Fitting a nanobody to a Uma2 family endonuclease

A protein surface made of greasy side chains and exposed backbone poses a double problem. A binder has to cover the nonpolar atoms closely while giving hydrogen-bond partners to the polar groups that it takes away from water. The site studied here, on a Uma2 family endonuclease from the PVC group of bacteria, was such a surface, with short helical stretches beside proline-rich loops. The binder was a nanobody. All structures and outcomes below are computational predictions, plausible but not measured in any experiment.

Target sequence: MPSLLDKEPVRRAALKVTVDQYHAMGAAGVISERTELLRGVIVEKMGKSPLHSCACQIIHDLMLAIIPTGLQLRRGQPITLEDSEPEPDLALVEGGPADFLHRHPSSALLVVEVAVSSEDLDREKAAIYASGGIPEYWLVLPAERRVEVHLAPQNGAYTTVRPLGEAEALQPAALPGTSIPVRSILPP

Starting nanobody: QVQLQESGGGLVQPGGSLRLSCTASESISSFLIIGWYRQISGKERELVARIWTGTGRTDYSDSVKGRFTITRDNTKNTVYLQMNSLKRGDTAVYYCNAPAIIRDRLQHIWGQGTQVTVSS

Computed backbone of the complex, before any changes:
Amino acid sequence: MPSLLDKEPVRRAALKVTVDQYHAMGAAGVISERTELLRGVIVEKMGKSPLHSCACQIIHDLMLAIIPTGLQLRRGQPITLEDSEPEPDLALVEGGPADFLHRHPSSALLVVEVAVSSEDLDREKAAIYASGGIPEYWLVLPAERRVEVHLAPQNGAYTTVRPLGEAEALQPAALPGTSIPVRSILPP
Amino acid sequence: QVQLQESGGGLVQPGGSLRLSCTASESISSFLIIGWYRQISGKERELVARIWTGTGRTDYSDSVKGRFTITRDNTKNTVYLQMNSLKRGDTAVYYCNAPAIIRDRLQHIWGQGTQVTVSS
């Protein structure tokens, strides 16, 4: 449905939703649970394809086997940032579940997003995570058989972006000494 | 084939000690983590202790913390579990485990298990 949002002046004039307002709307039951808040915009989450779900499961099982006590692997759960509350496919977070009984984590050591179709939204999420100071962000592209590793966030952007193909390996900064072949986190 | 071989189990009285060994068929630096799990009769297999082979970081279950110590010897491709102050509740089959990426897939490598029996 083409709308007023196709026009730049309208987008600039649109009311931004704060994180507090987003939480209030959720508590009141007036917005879907299948949303994210991105730069003040409430965005519906896309449906999950079999390829997306398979990749997420493979990455989850592998990461869960190697993370130390004191870290947790969150799946599809919110991270609360200054102007956004994304729900990344996976996030490696310090602490245990009870630490987030009353609020979502405000940081992560690693965020993973699995993207089956390329959208401008994927590029905006990288900037959102960088603005939030997330030190490492993986954009996993299972159809293209590659991963983009985003590092060194500065001024709202990752200053290092390393495309990795199947024959290369991921080396998560939060898990020193770890080498994970890209092929091992992609579906067959 | 990468394999893990446990040894050192046996019968011991309460308060006694045993040392279990887990020897790998390849360098233990090929694994990120090697750990000990146990299965108490009638219960699910549970974590006992783990060691990250590169950094030496260790994790222990609460039931063994302060009594058991996990260590590694890279020159012998062996991980040890020193079990002190043993209790009857420590009676179990003890298994060595390592997650490994084999042919680009996560696999858990398990040893055959070694019986530890604590009884008077």

Residues are numbered sequentially along each chain, not by an antibody scheme. At the start, the nanobody's CDR1 loop rested on target Ile66 and Thr178, CDR2 followed target residues 66 to 69, and CDR3 reached from target Leu62 and Ala65 across to Arg183. Each variant was made from, and compared with, the best design up to that point, called the parent. Every swap was in the nanobody.

The first variant had serine in place of Asp59 in CDR2 and tyrosine in place of Leu106 in CDR3, and it scored far below the parent. Asp59 had hydrogen-bonded to both the side chain and backbone of target Thr69, while Leu106 had rested on target Ala65. Serine is shorter and uncharged, and tyrosine is bulkier, so either might have spoiled the fit. The model could not place this variant reliably.

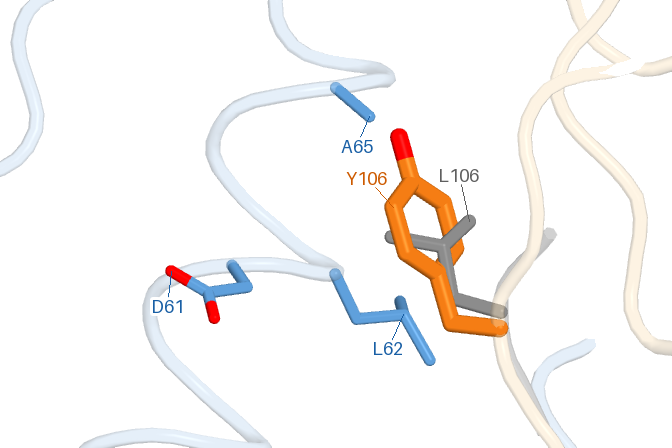
Tyrosine in place of Leu106, laid onto the parent's pose near target Asp61, Leu62 and Ala65, with the old side chain gray, the new one orange and target residues blue. These views use one predicted model apiece and draw its polar contacts as dashes; the discussion ignores those that don't recur across predictions.

Phenylalanine in place of Leu32 in CDR1, with leucine in place of Pro99 in CDR3, left predicted binding about the same. The ring kept the contacts with target Ile66 and Thr178 and extended to Ser179 and Ile180, while Leu99 lay on target Ala65 as proline had. Asp59 lost its hold on target Thr69, and nanobody Arg57 gained a hydrogen bond to that residue. Gains and losses may have cancelled, and the parent stayed.

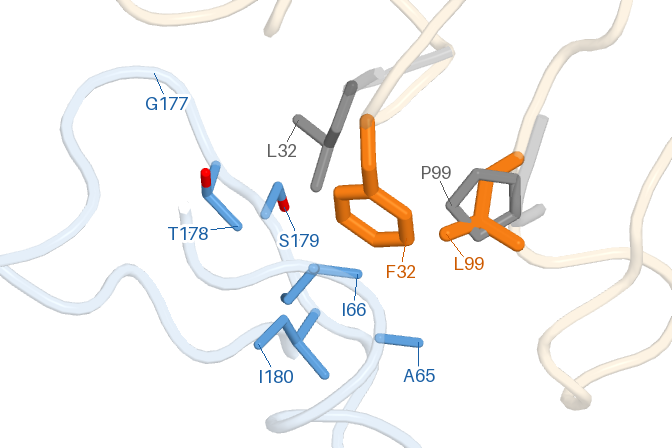
Phenylalanine in place of Leu32 and leucine in place of Pro99, with target Ala65, Ile66 and residues 177 to 180.

A variant with methionine in place of Ile34 in CDR1 and serine in place of Thr53 in CDR2 scored level with the parent. Neither position touched the target consistently before or after, which probably explains the tolerance. These swaps were not kept.

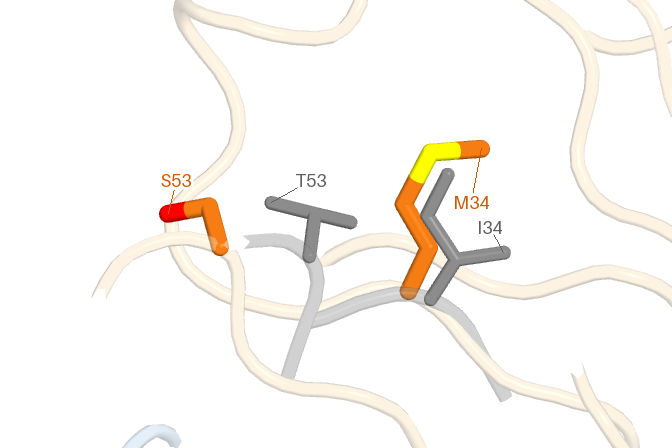
Methionine in place of Ile34 and serine in place of Thr53, with no target residue close enough to draw.

Proline in place of Asp59 made a far poorer predicted binder. Proline has no side-chain group that could reproduce aspartate's hydrogen bonds to target Thr69, and its ring constrains the backbone. Either could explain why no dependable complex emerged.

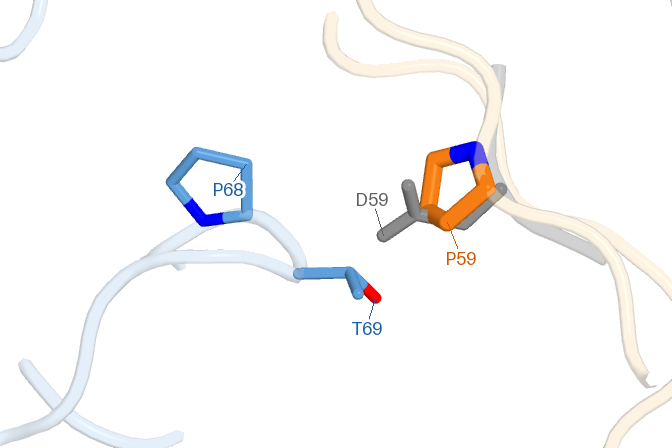
Proline in place of Asp59, beside target Pro68 and Thr69.

With leucine in place of Pro99 and asparagine in place of Asp104, both in CDR3, the nanobody was predicted to bind much more weakly. Its position on the target became uncertain. In the parent, Pro99 had touched target Ala65 and Asp104 had formed a salt bridge with target Arg183. Leu99 had been tolerated earlier, though with a different companion swap, so the loss of the negative charge was the likelier cause.

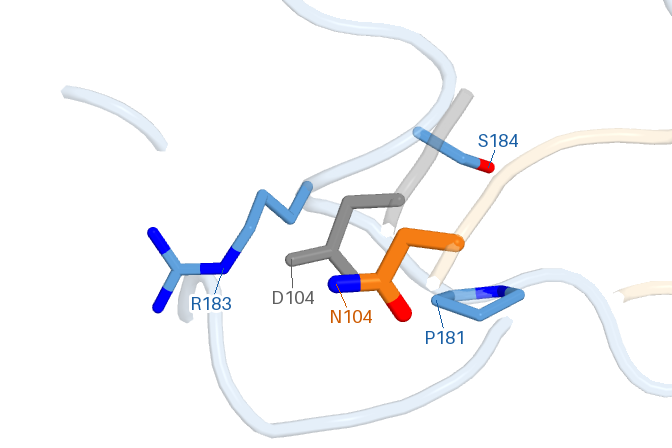
Asparagine in place of Asp104, near target Pro181, Arg183 and Ser184.

Leucine in place of Ile101 in CDR3 made a better predicted binder, which became the new parent. Isoleucine had contacted target Leu62, Ile180, Pro181 and Ser184, whereas leucine kept only Pro181 and Ser184. Nanobody Asp59 gained contact with target Pro68, but Leu32 left target Thr178 and Arg57 lost its hydrogen bond to the Thr69 backbone. These contacts did not explain the gain. Leucine branches farther from the backbone than isoleucine and may simply have suited the loop's shape.

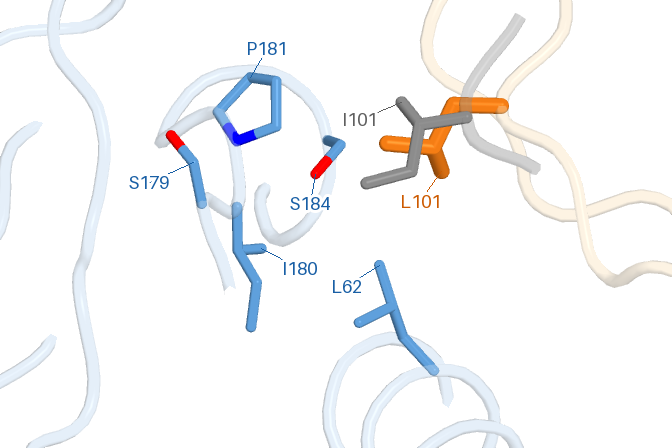
Leucine in place of Ile101, among target Leu62, Ser179, Ile180, Pro181 and Ser184.

Phenylalanine in place of Thr55 and glutamine in place of Asp59, both in CDR2, scored far below the new parent. Thr55 had lain against target Pro176, where a large ring might not fit. Glutamine is neutral and longer than aspartate, so it might have missed the hydrogen bonds to target Thr69. Without a trustworthy pose, neither idea could be checked.

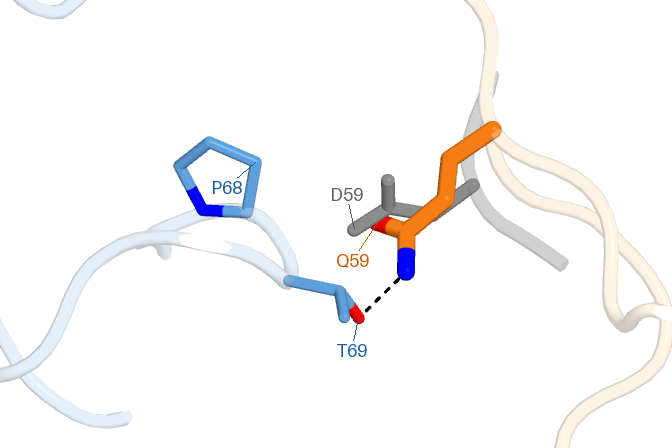
Glutamine in place of Asp59, next to target Pro68 and Thr69.

The next variant carried leucine in place of Ile33 in CDR1 and serine in place of Arg105 in CDR3, and it was a much poorer predicted binder. Ile33 had touched target Ile66, and Arg105 had hydrogen-bonded to the backbone of target Leu186. Serine probably could not span that distance, but the reshaped side chain at 33 may also have mattered. The model found no convincing arrangement for the complex.

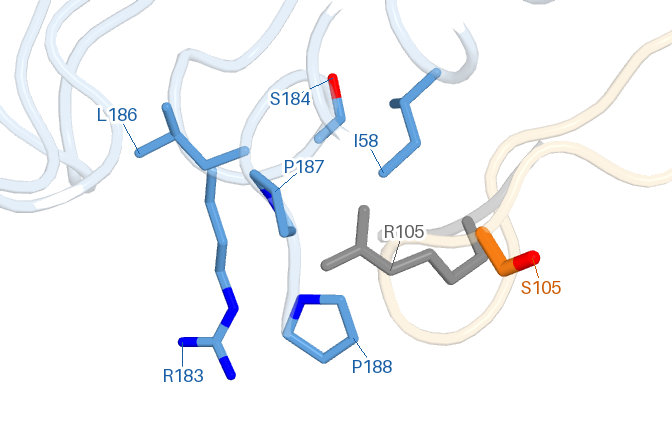
Serine in place of Arg105, with target Ile58, Arg183, Ser184 and residues 186 to 188.

With asparagine in place of Asp59, the nanobody was predicted to bind far more weakly. The amide still touched target Pro68 and kept the hydrogen bonds to Thr69, losing only the packing against Thr69. So small a change in contacts hardly accounted for the drop. Since the two side chains are almost the same shape, the charge probably mattered, perhaps because a carboxylate accepts stronger hydrogen bonds.

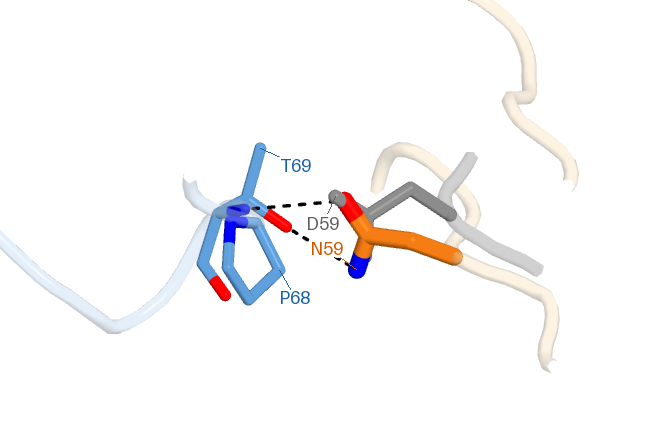
Asparagine in place of Asp59, alongside target Pro68 and Thr69.

Tryptophan in place of Pro99, together with glutamine in place of Asp104, scored far below the parent. No reliable pose was found. Tryptophan may have crowded target Ala65, and glutamine could not preserve the salt bridge to target Arg183. As with asparagine, a neutral residue at 104 accompanied a large loss, though neither was tested alone.

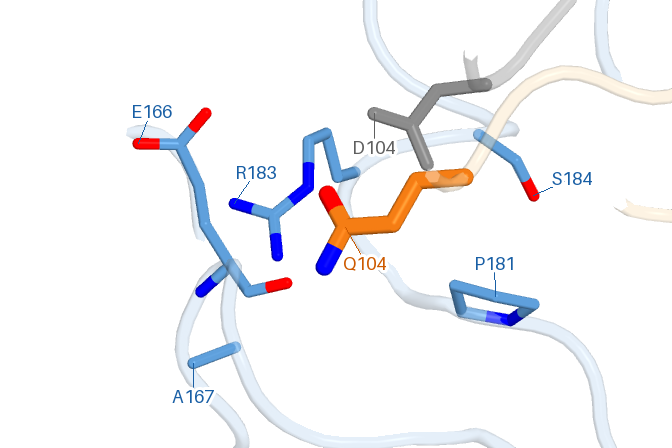
Glutamine in place of Asp104, laid onto the parent's pose near target Pro181, Arg183 and Ser184.

Serine in place of Leu101 and methionine in place of Leu106 gave a far poorer predicted binder. The first leucine had covered target Pro181 and Ser184, and the second Asp61 and Ala65. Serine offers little nonpolar surface, and methionine is more flexible than leucine. Either might have loosened CDR3, and the model no longer settled on a placement.

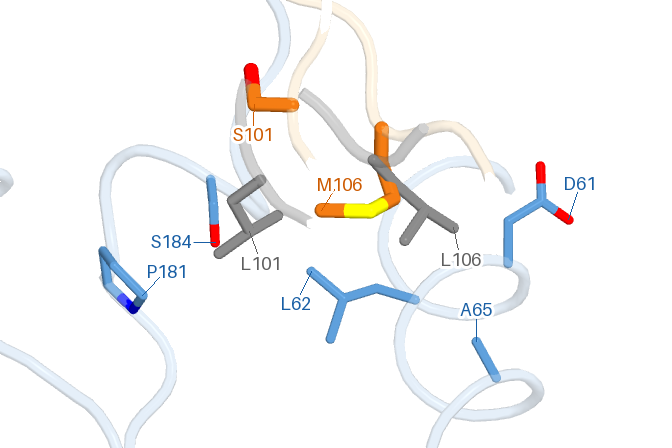
Serine in place of Leu101 and methionine in place of Leu106, laid onto the parent's pose with target Asp61, Leu62, Ala65, Pro181 and Ser184.

With phenylalanine in place of Trp52 in CDR2 and glutamine in place of His108 in CDR3, predicted binding was weaker. Phenylalanine still lay on target Pro68, but it lacks the indole NH and lost the hydrogen bond to the backbone of target Ile66. Position 108 only grazed target Ala65 in either form, so the missing bond was the more plausible cause.

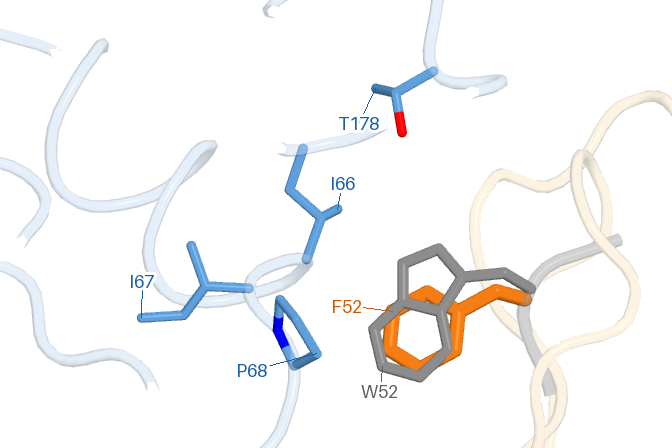
Phenylalanine in place of Trp52, with target Ile66, Ile67, Pro68 and Thr178.

Histidine in place of Leu106 scored far below the parent. Leucine had lain along the target helix at Asp61 and Ala65, and with histidine the pose became unreliable. A flat, polar ring was probably a poor substitute for a branched hydrocarbon, in keeping with the losses in the variants carrying tyrosine or methionine here.

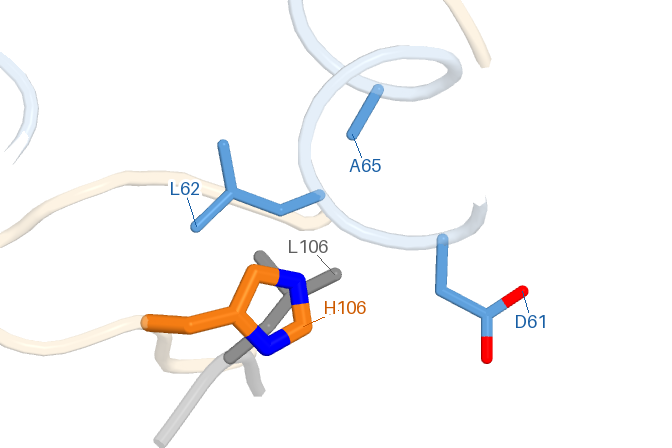
Histidine in place of Leu106, by target Asp61, Leu62 and Ala65.

A variant with isoleucine in place of Leu32 and serine in place of Thr55 was predicted to bind more tightly, and both swaps were carried forward. Ile32 stayed on target Ile66 and regained the contact with Thr178, while Ser55 only brushed target Pro176. Nanobody Arg57 recovered its hydrogen bond to the backbone of target Thr69. Better packing at 32 or less bulk at 55 could have helped.

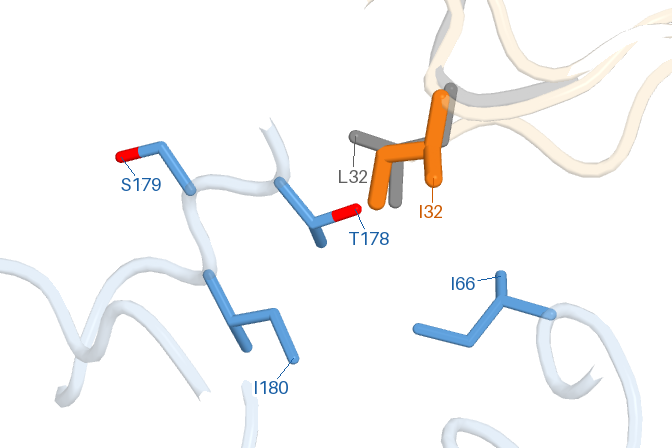
Isoleucine in place of Leu32, near target Ile66, Thr178, Ser179 and Ile180.

Valine in place of Ile33 and valine in place of Pro99 gave a variant that scored far above that parent and replaced it. Contact at 33 remained faint, and Val99 only skimmed target Ala65 and Ile66, whereas proline had pressed on Ala65. Elsewhere, nanobody Arg50 gained a hydrogen bond to the backbone of target Ala65, and Leu101 shifted from target Pro181 onto Leu62 and Ile180. The contacts just regained by Ile32 and Arg57 disappeared. Together, the valines may have let the loops seat better against the helix, but neither was tested separately.

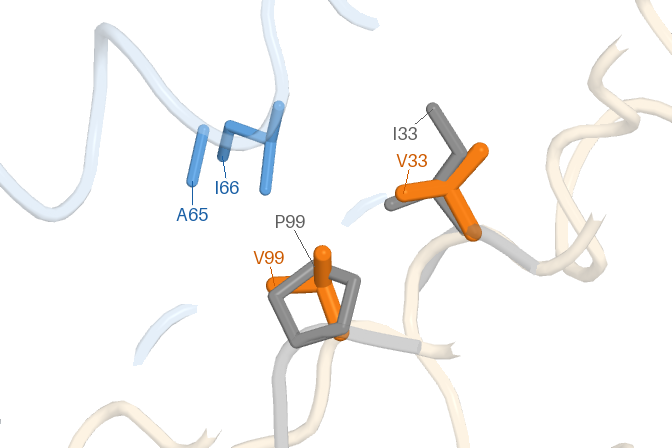
Valine in place of both Ile33 and Pro99, facing target Ala65 and Ile66.

Isoleucine in place of Asp59 made a far poorer predicted binder. Its hydrocarbon side chain could not supply aspartate's hydrogen bonds to target Thr69, a likely reason that the model gave no credible complex.

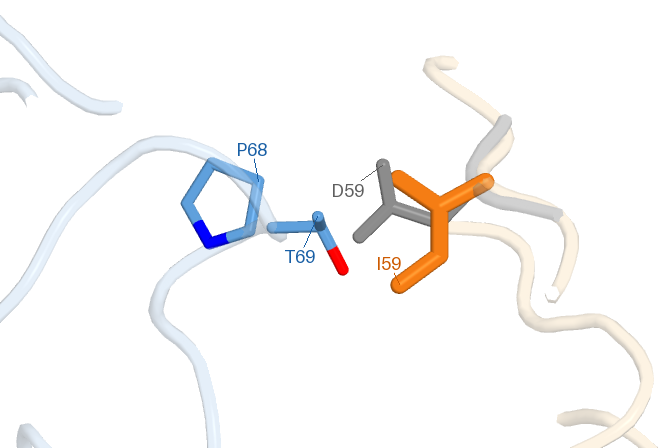
Isoleucine in place of Asp59, close to target Pro68 and Thr69.

The best design overall differed from the start by Ile32, Val33, Ser55, Val99 and Leu101. It scored far above the starting nanobody, and its interface was predicted with confidence.

Final nanobody: QVQLQESGGGLVQPGGSLRLSCTASESISSFIVIGWYRQISGKERELVARIWTGSGRTDYSDSVKGRFTITRDNTKNTVYLQMNSLKRGDTAVYYCNAVALIRDRLQHIWGQGTQVTVSS

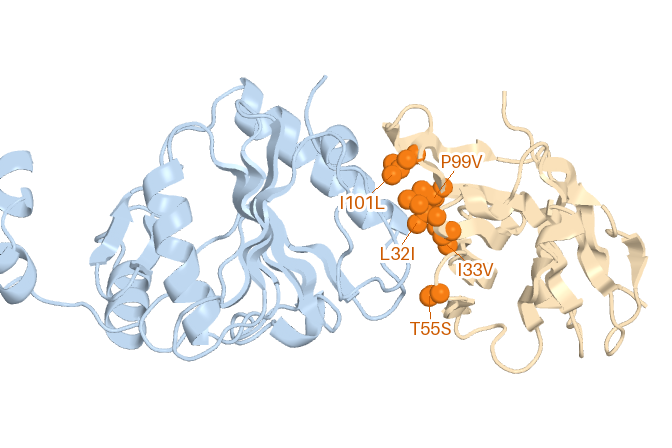
The whole final complex, with the target pale blue, the nanobody pale orange and the side chains that differ from the start as orange spheres.

The predictions favored a nonpolar center held in place by specific polar contacts. On the nanobody, that meant leucine at 101 against target Leu62 and Ile180, leucine at 106 along target Asp61, Leu62 and Ala65, and isoleucine at 32 on target Ile66. Tryptophan at 52 both covered target Pro68 and bonded to the Ile66 backbone. Arg50 bonded to the target backbone at Ala65 and Ile67, and Arg105 did so at Arg183 and Leu186. Aspartate was preferred at 59, facing target Thr69, and probably at 104, facing target Arg183. Compact side chains at 33, 55 and 99 did well, although only combinations were tested.

The predictions argued most clearly against replacing Asp59, even with asparagine, and against a polar ring at 106. On evidence from paired swaps, they also discouraged neutralizing 104, putting serine at 101 or 105, and giving up the indole at 52. Added contact alone did not guarantee a better predicted binder, and the gains came from modest changes in side-chain shape that left the charged residues in place.